User: The target is ankyrin repeat and SOCS box protein 12-like isoform X3 from Adelges cooleyi, possibly just one domain of it.

Target sequence: MLCNYAEQLEDSICGMSSEVEEICAAASSNGHLECLKYLHENGCPWNETTTLNAVSYGHLECLRYAIQNGCPYDTEKVEIALFEMYAEKK

Starting nanobody sequence: EVQLVESGGGLVQAGDSLRLSCTASGRIFSIDLLAWFRQAPGKEREFVSVISNSGSRTDYADSVRGRFSISADSAKNTVYLQMNSLKPEDTAVYYCAVIGILLTIGDGENDDYVHWGQGTQVTVSS

The two are predicted to dock like this:
Amino acid sequence: MLCNYAEQLEDSICGMSSEVEEICAAASSNGHLECLKYLHENGCPWNETTTLNAVSYGHLECLRYAIQNGCPYDTEKVEIALFEMYAEKK
Amino acid sequence: EVQLVESGGGLVQAGDSLRLSCTASGRIFSIDLLAWFRQAPGKEREFVSVISNSGSRTDYADSVRGRFSISADSAKNTVYLQMNSLKPEDTAVYYCAVIGILLTIGDGENDDYVHWGQGTQVTVSS
């Protein structure tokens, strides 16, 4: 599997970009758990967008990993998204 | 590890009311959902109702909407299902569930982050 997030991380760190948090958020929105782990372990910062993307796109494994490892999240938004996912599916 | 104990099931007649309780022991997180499912003989388990842990959002299967009401008492770690105007087709084993991505998955191969109670039988005679 090709993980081009690593290239994005290296480019963002070298450029000191304020958009580096978008890399973790992108991995999360695409359900790429192993890439998300790699990014976090290698210093990619994350924020509430990472957790919101995971739950909004239905990638519960990414959501669990992020929350368990200290990623911030908006409890109300995550609760609503989980509620909509399970209530609608069931 | 969370454990769920349902109670309140029984044999009733059509038109009666019955209230089920489900008490959780162990850790429940603020983003967890609390739900009731049921399984009639020869059928697959089906959704009945869900409530957010805060109690602010609820939803119901169409077959029970208007007759059943879900509520929670967070001080007692208890979720309730008030079942009014019961019909013979409501006959089933009712299961409490906690849906939580942070829960420790118990024995078995449940990868959908749902922890199930043991179930309580509700039988509605015509």

All structures and binding outcomes here are computed predictions, and no experiment supports them.

The first step makes T104P and N110F in the binder, numbering sequentially along each chain. What happens?

Model: Both positions are in the binder's CDR3 loop, and neither T104 nor N110 has a steady contact with the target. The pair is predicted to be neutral, so the starting design remains the parent sequence. P104 finds no lasting partner, while F110 lies against the target's L60, M85, Y86 and K89. Either these contacts add little here or the proline offsets them.

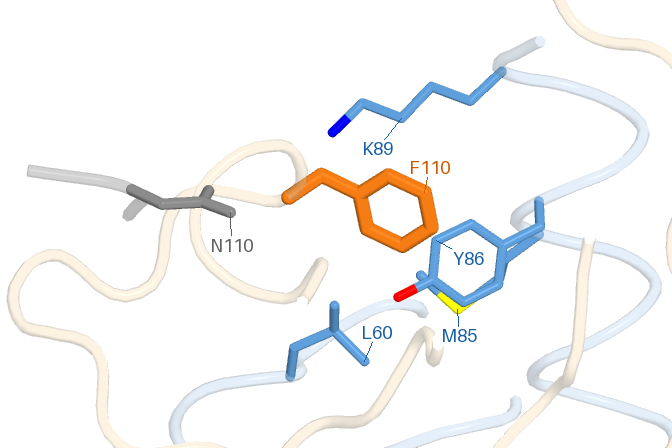
N110F is shown with the old binder laid onto the new pose, the old side chain gray, the new one orange, and target L60, M85, Y86 and K89 blue. Each close-up shows one of several predicted models, with close polar atoms joined by dashes; a bond that most other predictions lack is treated as absent in the text.

User: What about L33F together with D59A?

Model: The binder's L33, in CDR1, touches target L82, F83 and Y86, and its D59, in CDR2, rests against target F83. Predicted affinity stays about level, and neither substitution is kept. F33 retains the leucine's partners and adds target E79, A59 still meets target F83, and binder L102 picks up target Q68. The ring may mostly cover surface that leucine already covers adequately.

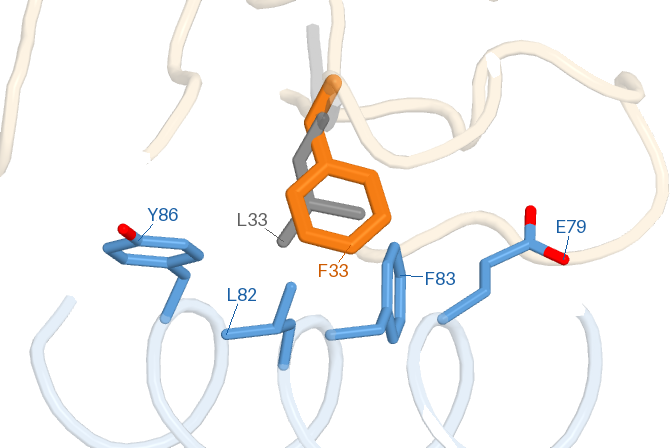
L33F is shown with target E79, L82, F83 and Y86.

User: How do S52H and D112N fare?

Model: In CDR2, S52 sits against target E79 and hydrogen bonds to it, while D112 in CDR3 has a backbone hydrogen bond with target Y86. This step is expected to hurt and is dropped. The variant cannot be placed reliably on the target, so its contacts are unknown. Histidine may be too bulky for the serine's spot, but the effects of the two substitutions cannot be separated.

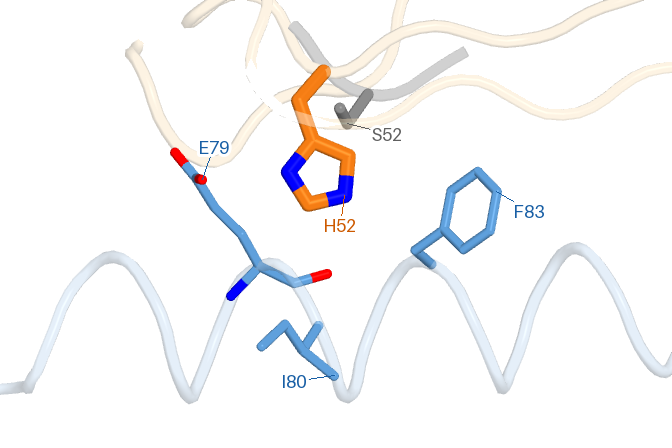
S52H is shown with target E79, I80 and F83.

User: And D59F on its own?

Model: D59 leans on the target's F83. Phenylalanine is predicted to be tolerated, with no real gain, and the parent sequence stands. F59 keeps that contact and also reaches target A87. Since an acid and an aromatic ring fare alike, this position seems to have little chemical preference.

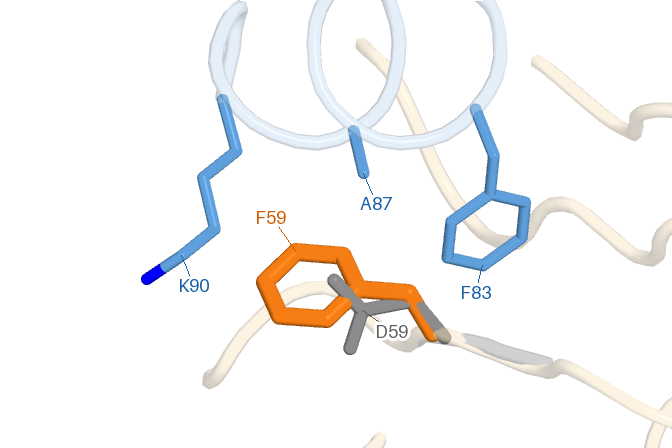
D59F appears beside target F83, A87 and K90.

User: What does S56D do?

Model: S56, in CDR2, only grazes target E79. Predicted affinity is essentially unchanged, so serine stays. D56 makes no stable contact, and probably sits far enough from that glutamate for the like charges to matter little.

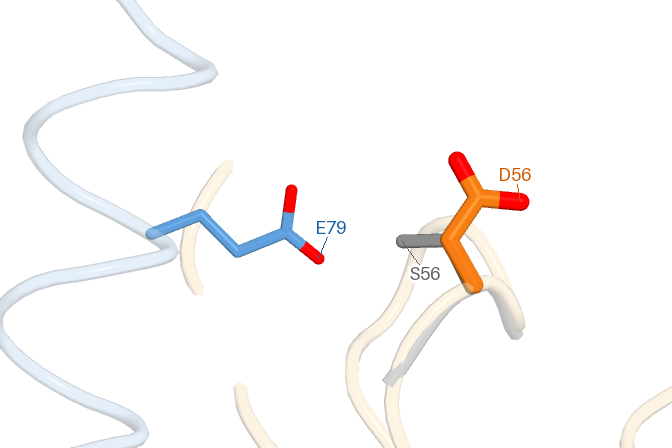
S56D is drawn with target E79.

User: What is the prediction for I99F?

Model: I99, in CDR3, touches only the target's Y86. Predicted affinity rises, and I99F enters the parent sequence. F99 holds on to that tyrosine and extends to target L60 and L82. The larger, flat side chain probably fills a hydrophobic space between target helices that isoleucine cannot span.

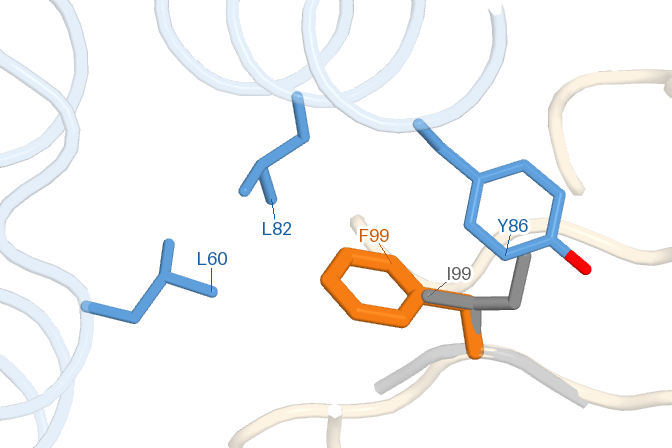
I99F is shown among target L60, L82 and Y86.

User: How does D112E compare with that parent sequence?

Model: In this design, binder D112 forms a salt bridge with target K89. The substitution is predicted to be neutral and is not carried forward. E112 has no persistent partner despite keeping the charge, and binder L33 loses touch with target L82. The salt bridge seems to contribute little, as is common for ion pairs exposed to water.

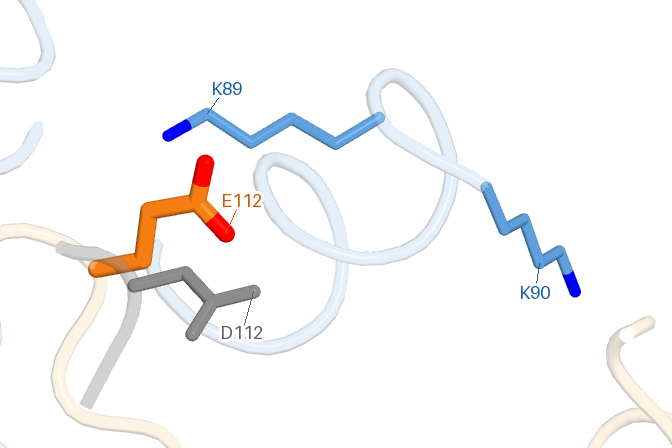
D112E is shown with target K89 and K90.

User: Suppose S52R and F99D are made together.

Model: Binder S52 hydrogen bonds to target E79, and binder F99 nestles among target L60, L82 and Y86. Predicted affinity falls sharply, and the parent sequence is retained. No trustworthy binding arrangement emerges. Aspartate would put a charge into a hydrophobic patch, and arginine may be too long for the serine's place even though its charge complements the glutamate. Either or both could be responsible.

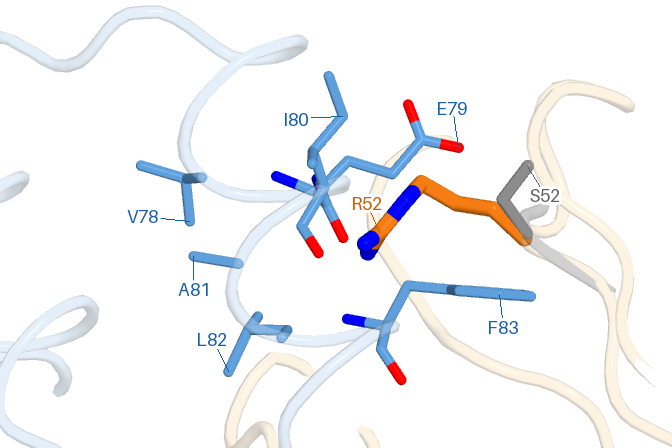
S52R is shown with the variant laid onto the earlier design's pose, beside target V78, E79, I80, A81, L82 and F83.

User: What about N110F by itself?

Model: N110 still has no regular partner on the target. The substitution is predicted to be beneficial and joins the parent sequence. F110 settles against target M85, Y86 and K89. Elsewhere, the binder's framework residue F47 gains target Y86, and its Y113 loses target R64.

The ring probably buries nonpolar surface on the methionine, the tyrosine and the lysine's carbon chain. The first step included T104P and lacked F99, and either difference could explain why no gain appears there.

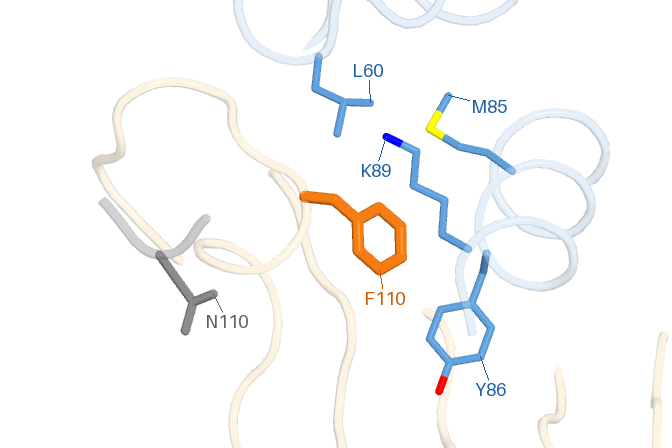
N110F is shown with the old binder laid onto the new pose, alongside target L60, M85, Y86 and K89.

User: What comes of L33D with G108R?

Model: Binder L33 now contacts target F83 and Y86, while G108 in CDR3 just brushes target L60 and E61. The combination is predicted to be severely damaging and is discarded. The modelled complex is too uncertain to read contacts from. A carboxylate would be a poor replacement for leucine against aromatic rings, and arginine may disturb a loop that relies on glycine, but this step isolates neither effect.

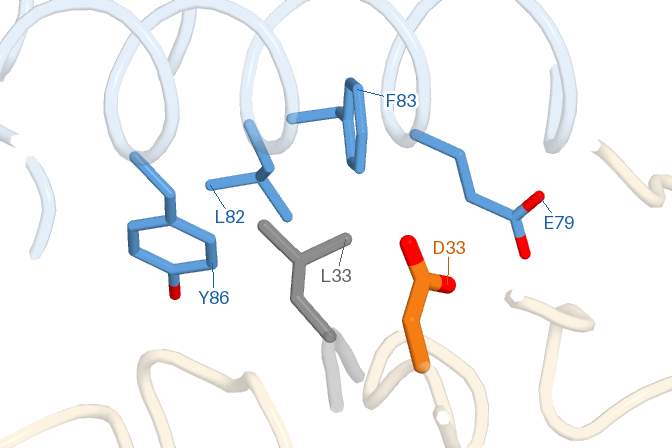
L33D is drawn with target E79, L82, F83 and Y86.

User: And I31F plus L102F?

Model: I31, in CDR1, touches target V78 and L82, and L102, in CDR3, touches target I67. Predicted affinity is higher, so both substitutions pass into the parent sequence. F31 keeps the old partners and adds target I67, Y73 and E79, while F102 spreads across target R64, I67 and Q68. Both rings now meet the same isoleucine and plausibly cover the surface around it more fully, though how they share the gain is unknown.

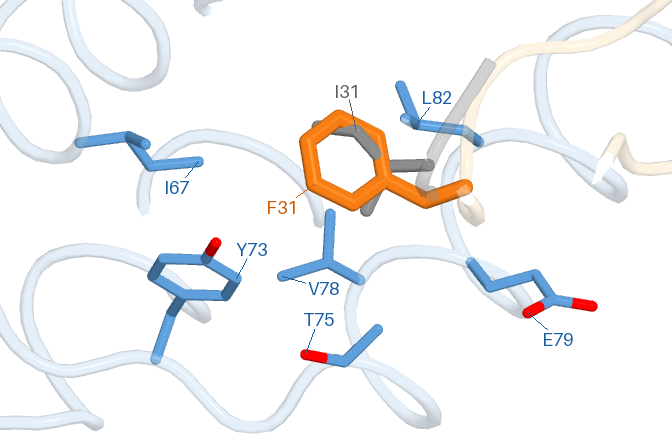
I31F is shown with target I67, Y73, T75, V78, E79 and L82.

User: What happens with F99I and T104Q?

Model: Binder F99 spans target L60, L82 and Y86, and binder T104 now has a backbone hydrogen bond with target R64. Predicted affinity is much lower, and neither substitution is adopted. I99 reaches only the tyrosine and Q104 has no steady contact, although binder I101 gains target L82. Losing the ring is a likely cause, given the earlier I99F result, but the missing hydrogen bond may contribute too.

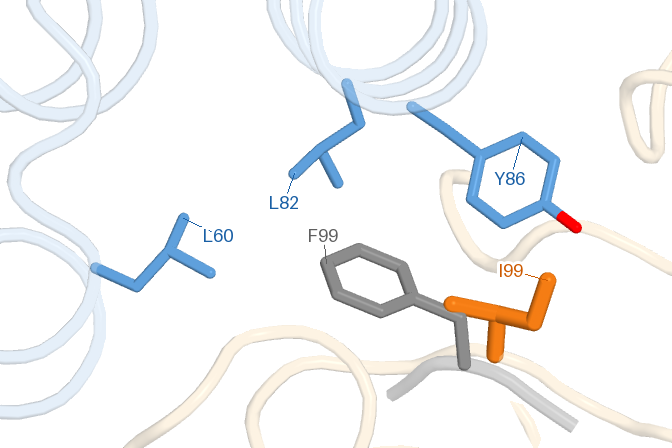
F99I appears with target L60, L82 and Y86.

User: How about F99L alone?

Model: F99 again starts against target L60, L82 and Y86. Leucine is predicted to be strongly deleterious, so phenylalanine stays. L99 touches only target Y86, and the binder's F37, F47 and V50 all lose that residue, while its Y113 regains target R64. Hydrophobicity alone appears insufficient. The ring seems both to reach the target's leucines and to help seat neighboring binder residues around the tyrosine.

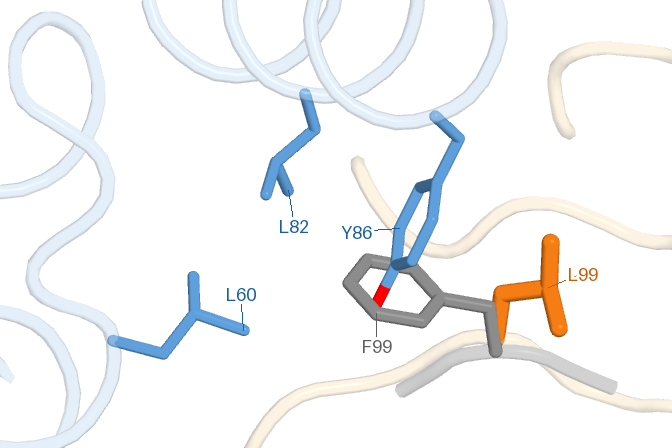
F99L appears with target L60, L82 and Y86.

User: What does A35S change?

Model: A35, in CDR1, makes only glancing contact with target Y86. Predicted affinity holds about steady, and the parent sequence is unchanged. S35 lies against that tyrosine and hydrogen bonds to it. Binder S56 also gains a hydrogen bond to target E79 and binder D107 meets target E61, but binder F47 loses target Y86. The new hydrogen bonds may only repay the cost of taking polar groups out of water.

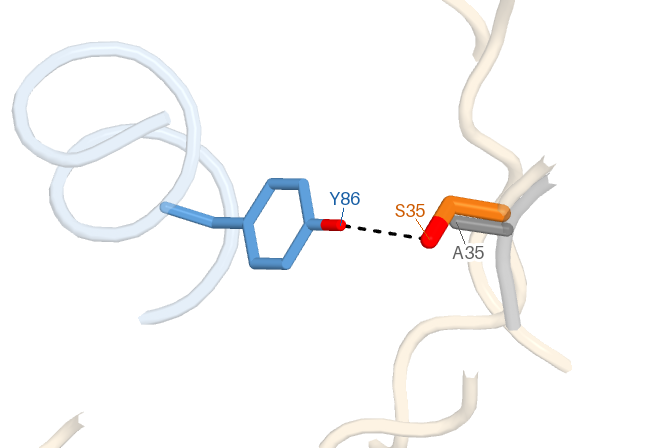
A35S is shown beside target Y86.

User: And G108M?

Model: Binder G108 skims the target's L60 and E61. Methionine is expected to hurt badly and is not kept. M108 has just a faint contact with target E61, so the contacts do not explain a loss this large. Glycine may permit a backbone shape or a tight fit in CDR3 that a long side chain disrupts, which would also be consistent with the step containing G108R.

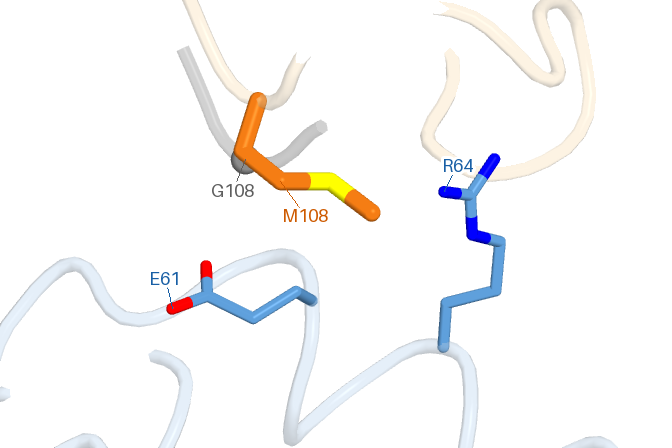
G108M is drawn with target E61 and R64.

User: How does I101P fare?

Model: I101, in CDR3, rests on target L60, L63 and R64. Proline is predicted to be tolerated but offers no advantage, so isoleucine remains. P101 touches target L63 and L82 and has a backbone hydrogen bond with target R64. Binder Y113 adds hydrogen bonds to target R64 and to the backbone of target E61. The loop appears to trade one set of interactions for another of similar worth.

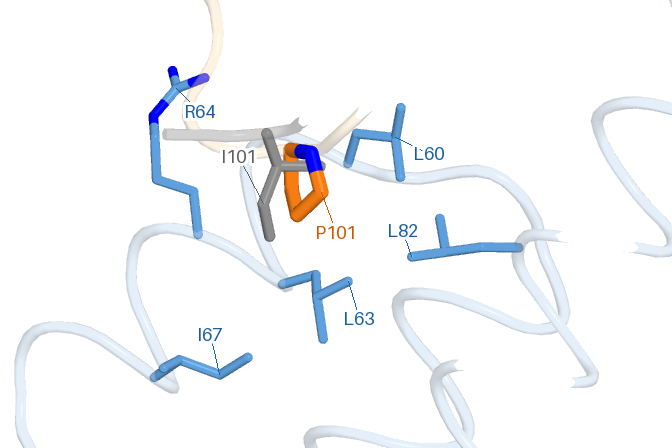
I101P is shown with target L60, L63, R64, I67 and L82.

User: What about Y113L?

Model: Y113, in CDR3, lies against target L60. Predicted affinity falls, and the tyrosine is retained. L113 still touches the same residue, but binder F99 loses target L60 and L82, and binder T104 loses its backbone hydrogen bond with target R64. Binder I101 does gain target L82. The tyrosine may brace CDR3 so that its neighbors sit well on the target.

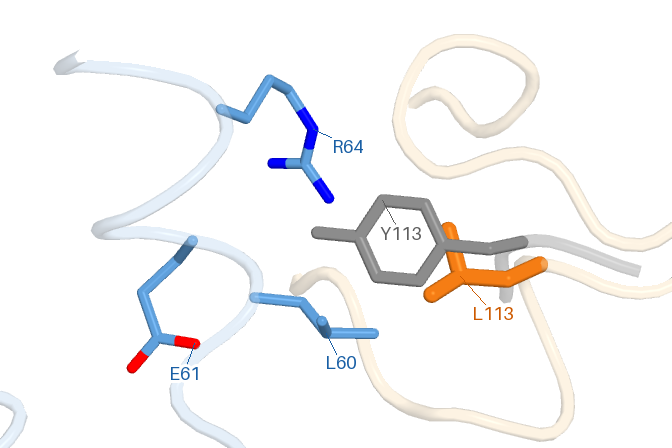
Y113L is shown with target L60, E61 and R64.

User: What is predicted for F31T?

Model: Binder F31 contacts target I67, Y73, V78, E79 and L82. Predicted affinity falls steeply, so the parent sequence keeps F31. T31 reaches only target L82, and is probably too short and polar to cover this largely hydrophobic patch. This supports a large nonpolar residue here, though it does not reveal how much I31F contributes to the earlier paired gain.

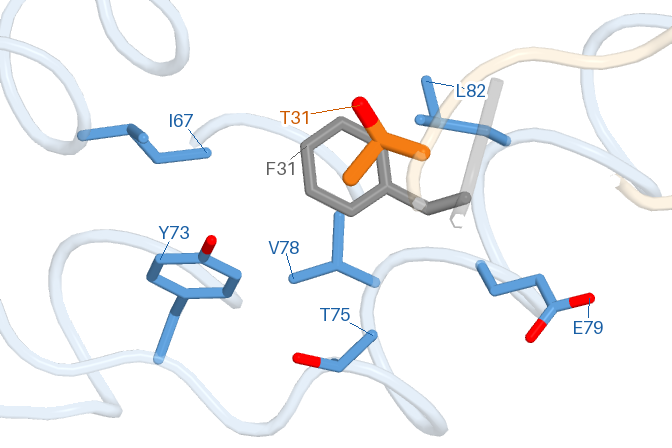
F31T is shown with target I67, Y73, T75, V78, E79 and L82.

User: Which design comes out best, and what does this target want from a binder?

Model: The best design carries I31F, I99F, L102F and N110F. Its predicted affinity is much higher than the starting design's, and its interface is modelled with moderate confidence.

Final sequence: EVQLVESGGGLVQAGDSLRLSCTASGRIFSFDLLAWFRQAPGKEREFVSVISNSGSRTDYADSVRGRFSISADSAKNTVYLQMNSLKPEDTAVYYCAVFGIFLTIGDGEFDDYVHWGQGTQVTVSS

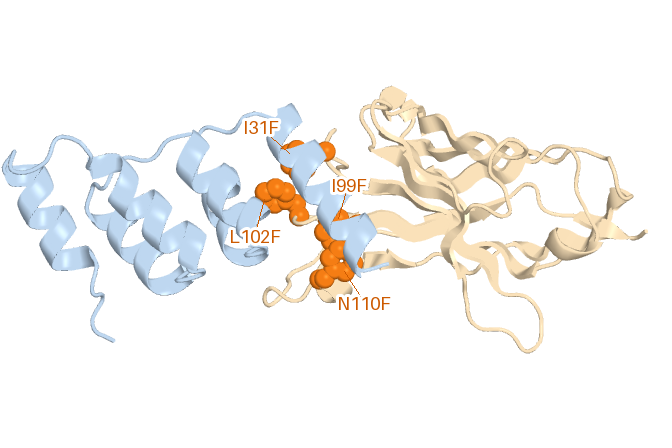
The whole final complex is shown with the target pale blue, the binder pale orange, and the side chains that differ from the start as orange spheres.

The predictions favor broad aromatic coverage of the target's helices. The clearest cases are binder F99 across target L60, L82 and Y86, binder F31 on the patch around target I67, Y73 and V78, and binder F110 against target M85, Y86 and K89. Binder F102 extends this coverage, though its own contribution is not isolated.

They also favor keeping the binder's G108 and Y113, probably to preserve the shape of CDR3. On weaker evidence from paired substitutions, they favor a hydrophobic residue at binder position 33 against target F83 and Y86, and a small hydrogen bond donor at binder position 52 facing target E79. Binder positions 35, 56, 59, 101 and 112 accept the substitutions tried, and extra hydrogen bonds bring no clear predicted gain.

The predictions argue against smaller side chains in place of the binder's rings at 31, 99 and 113, against bulk at 108 and, more tentatively, against bulk at 52 or acids at 33 and 99.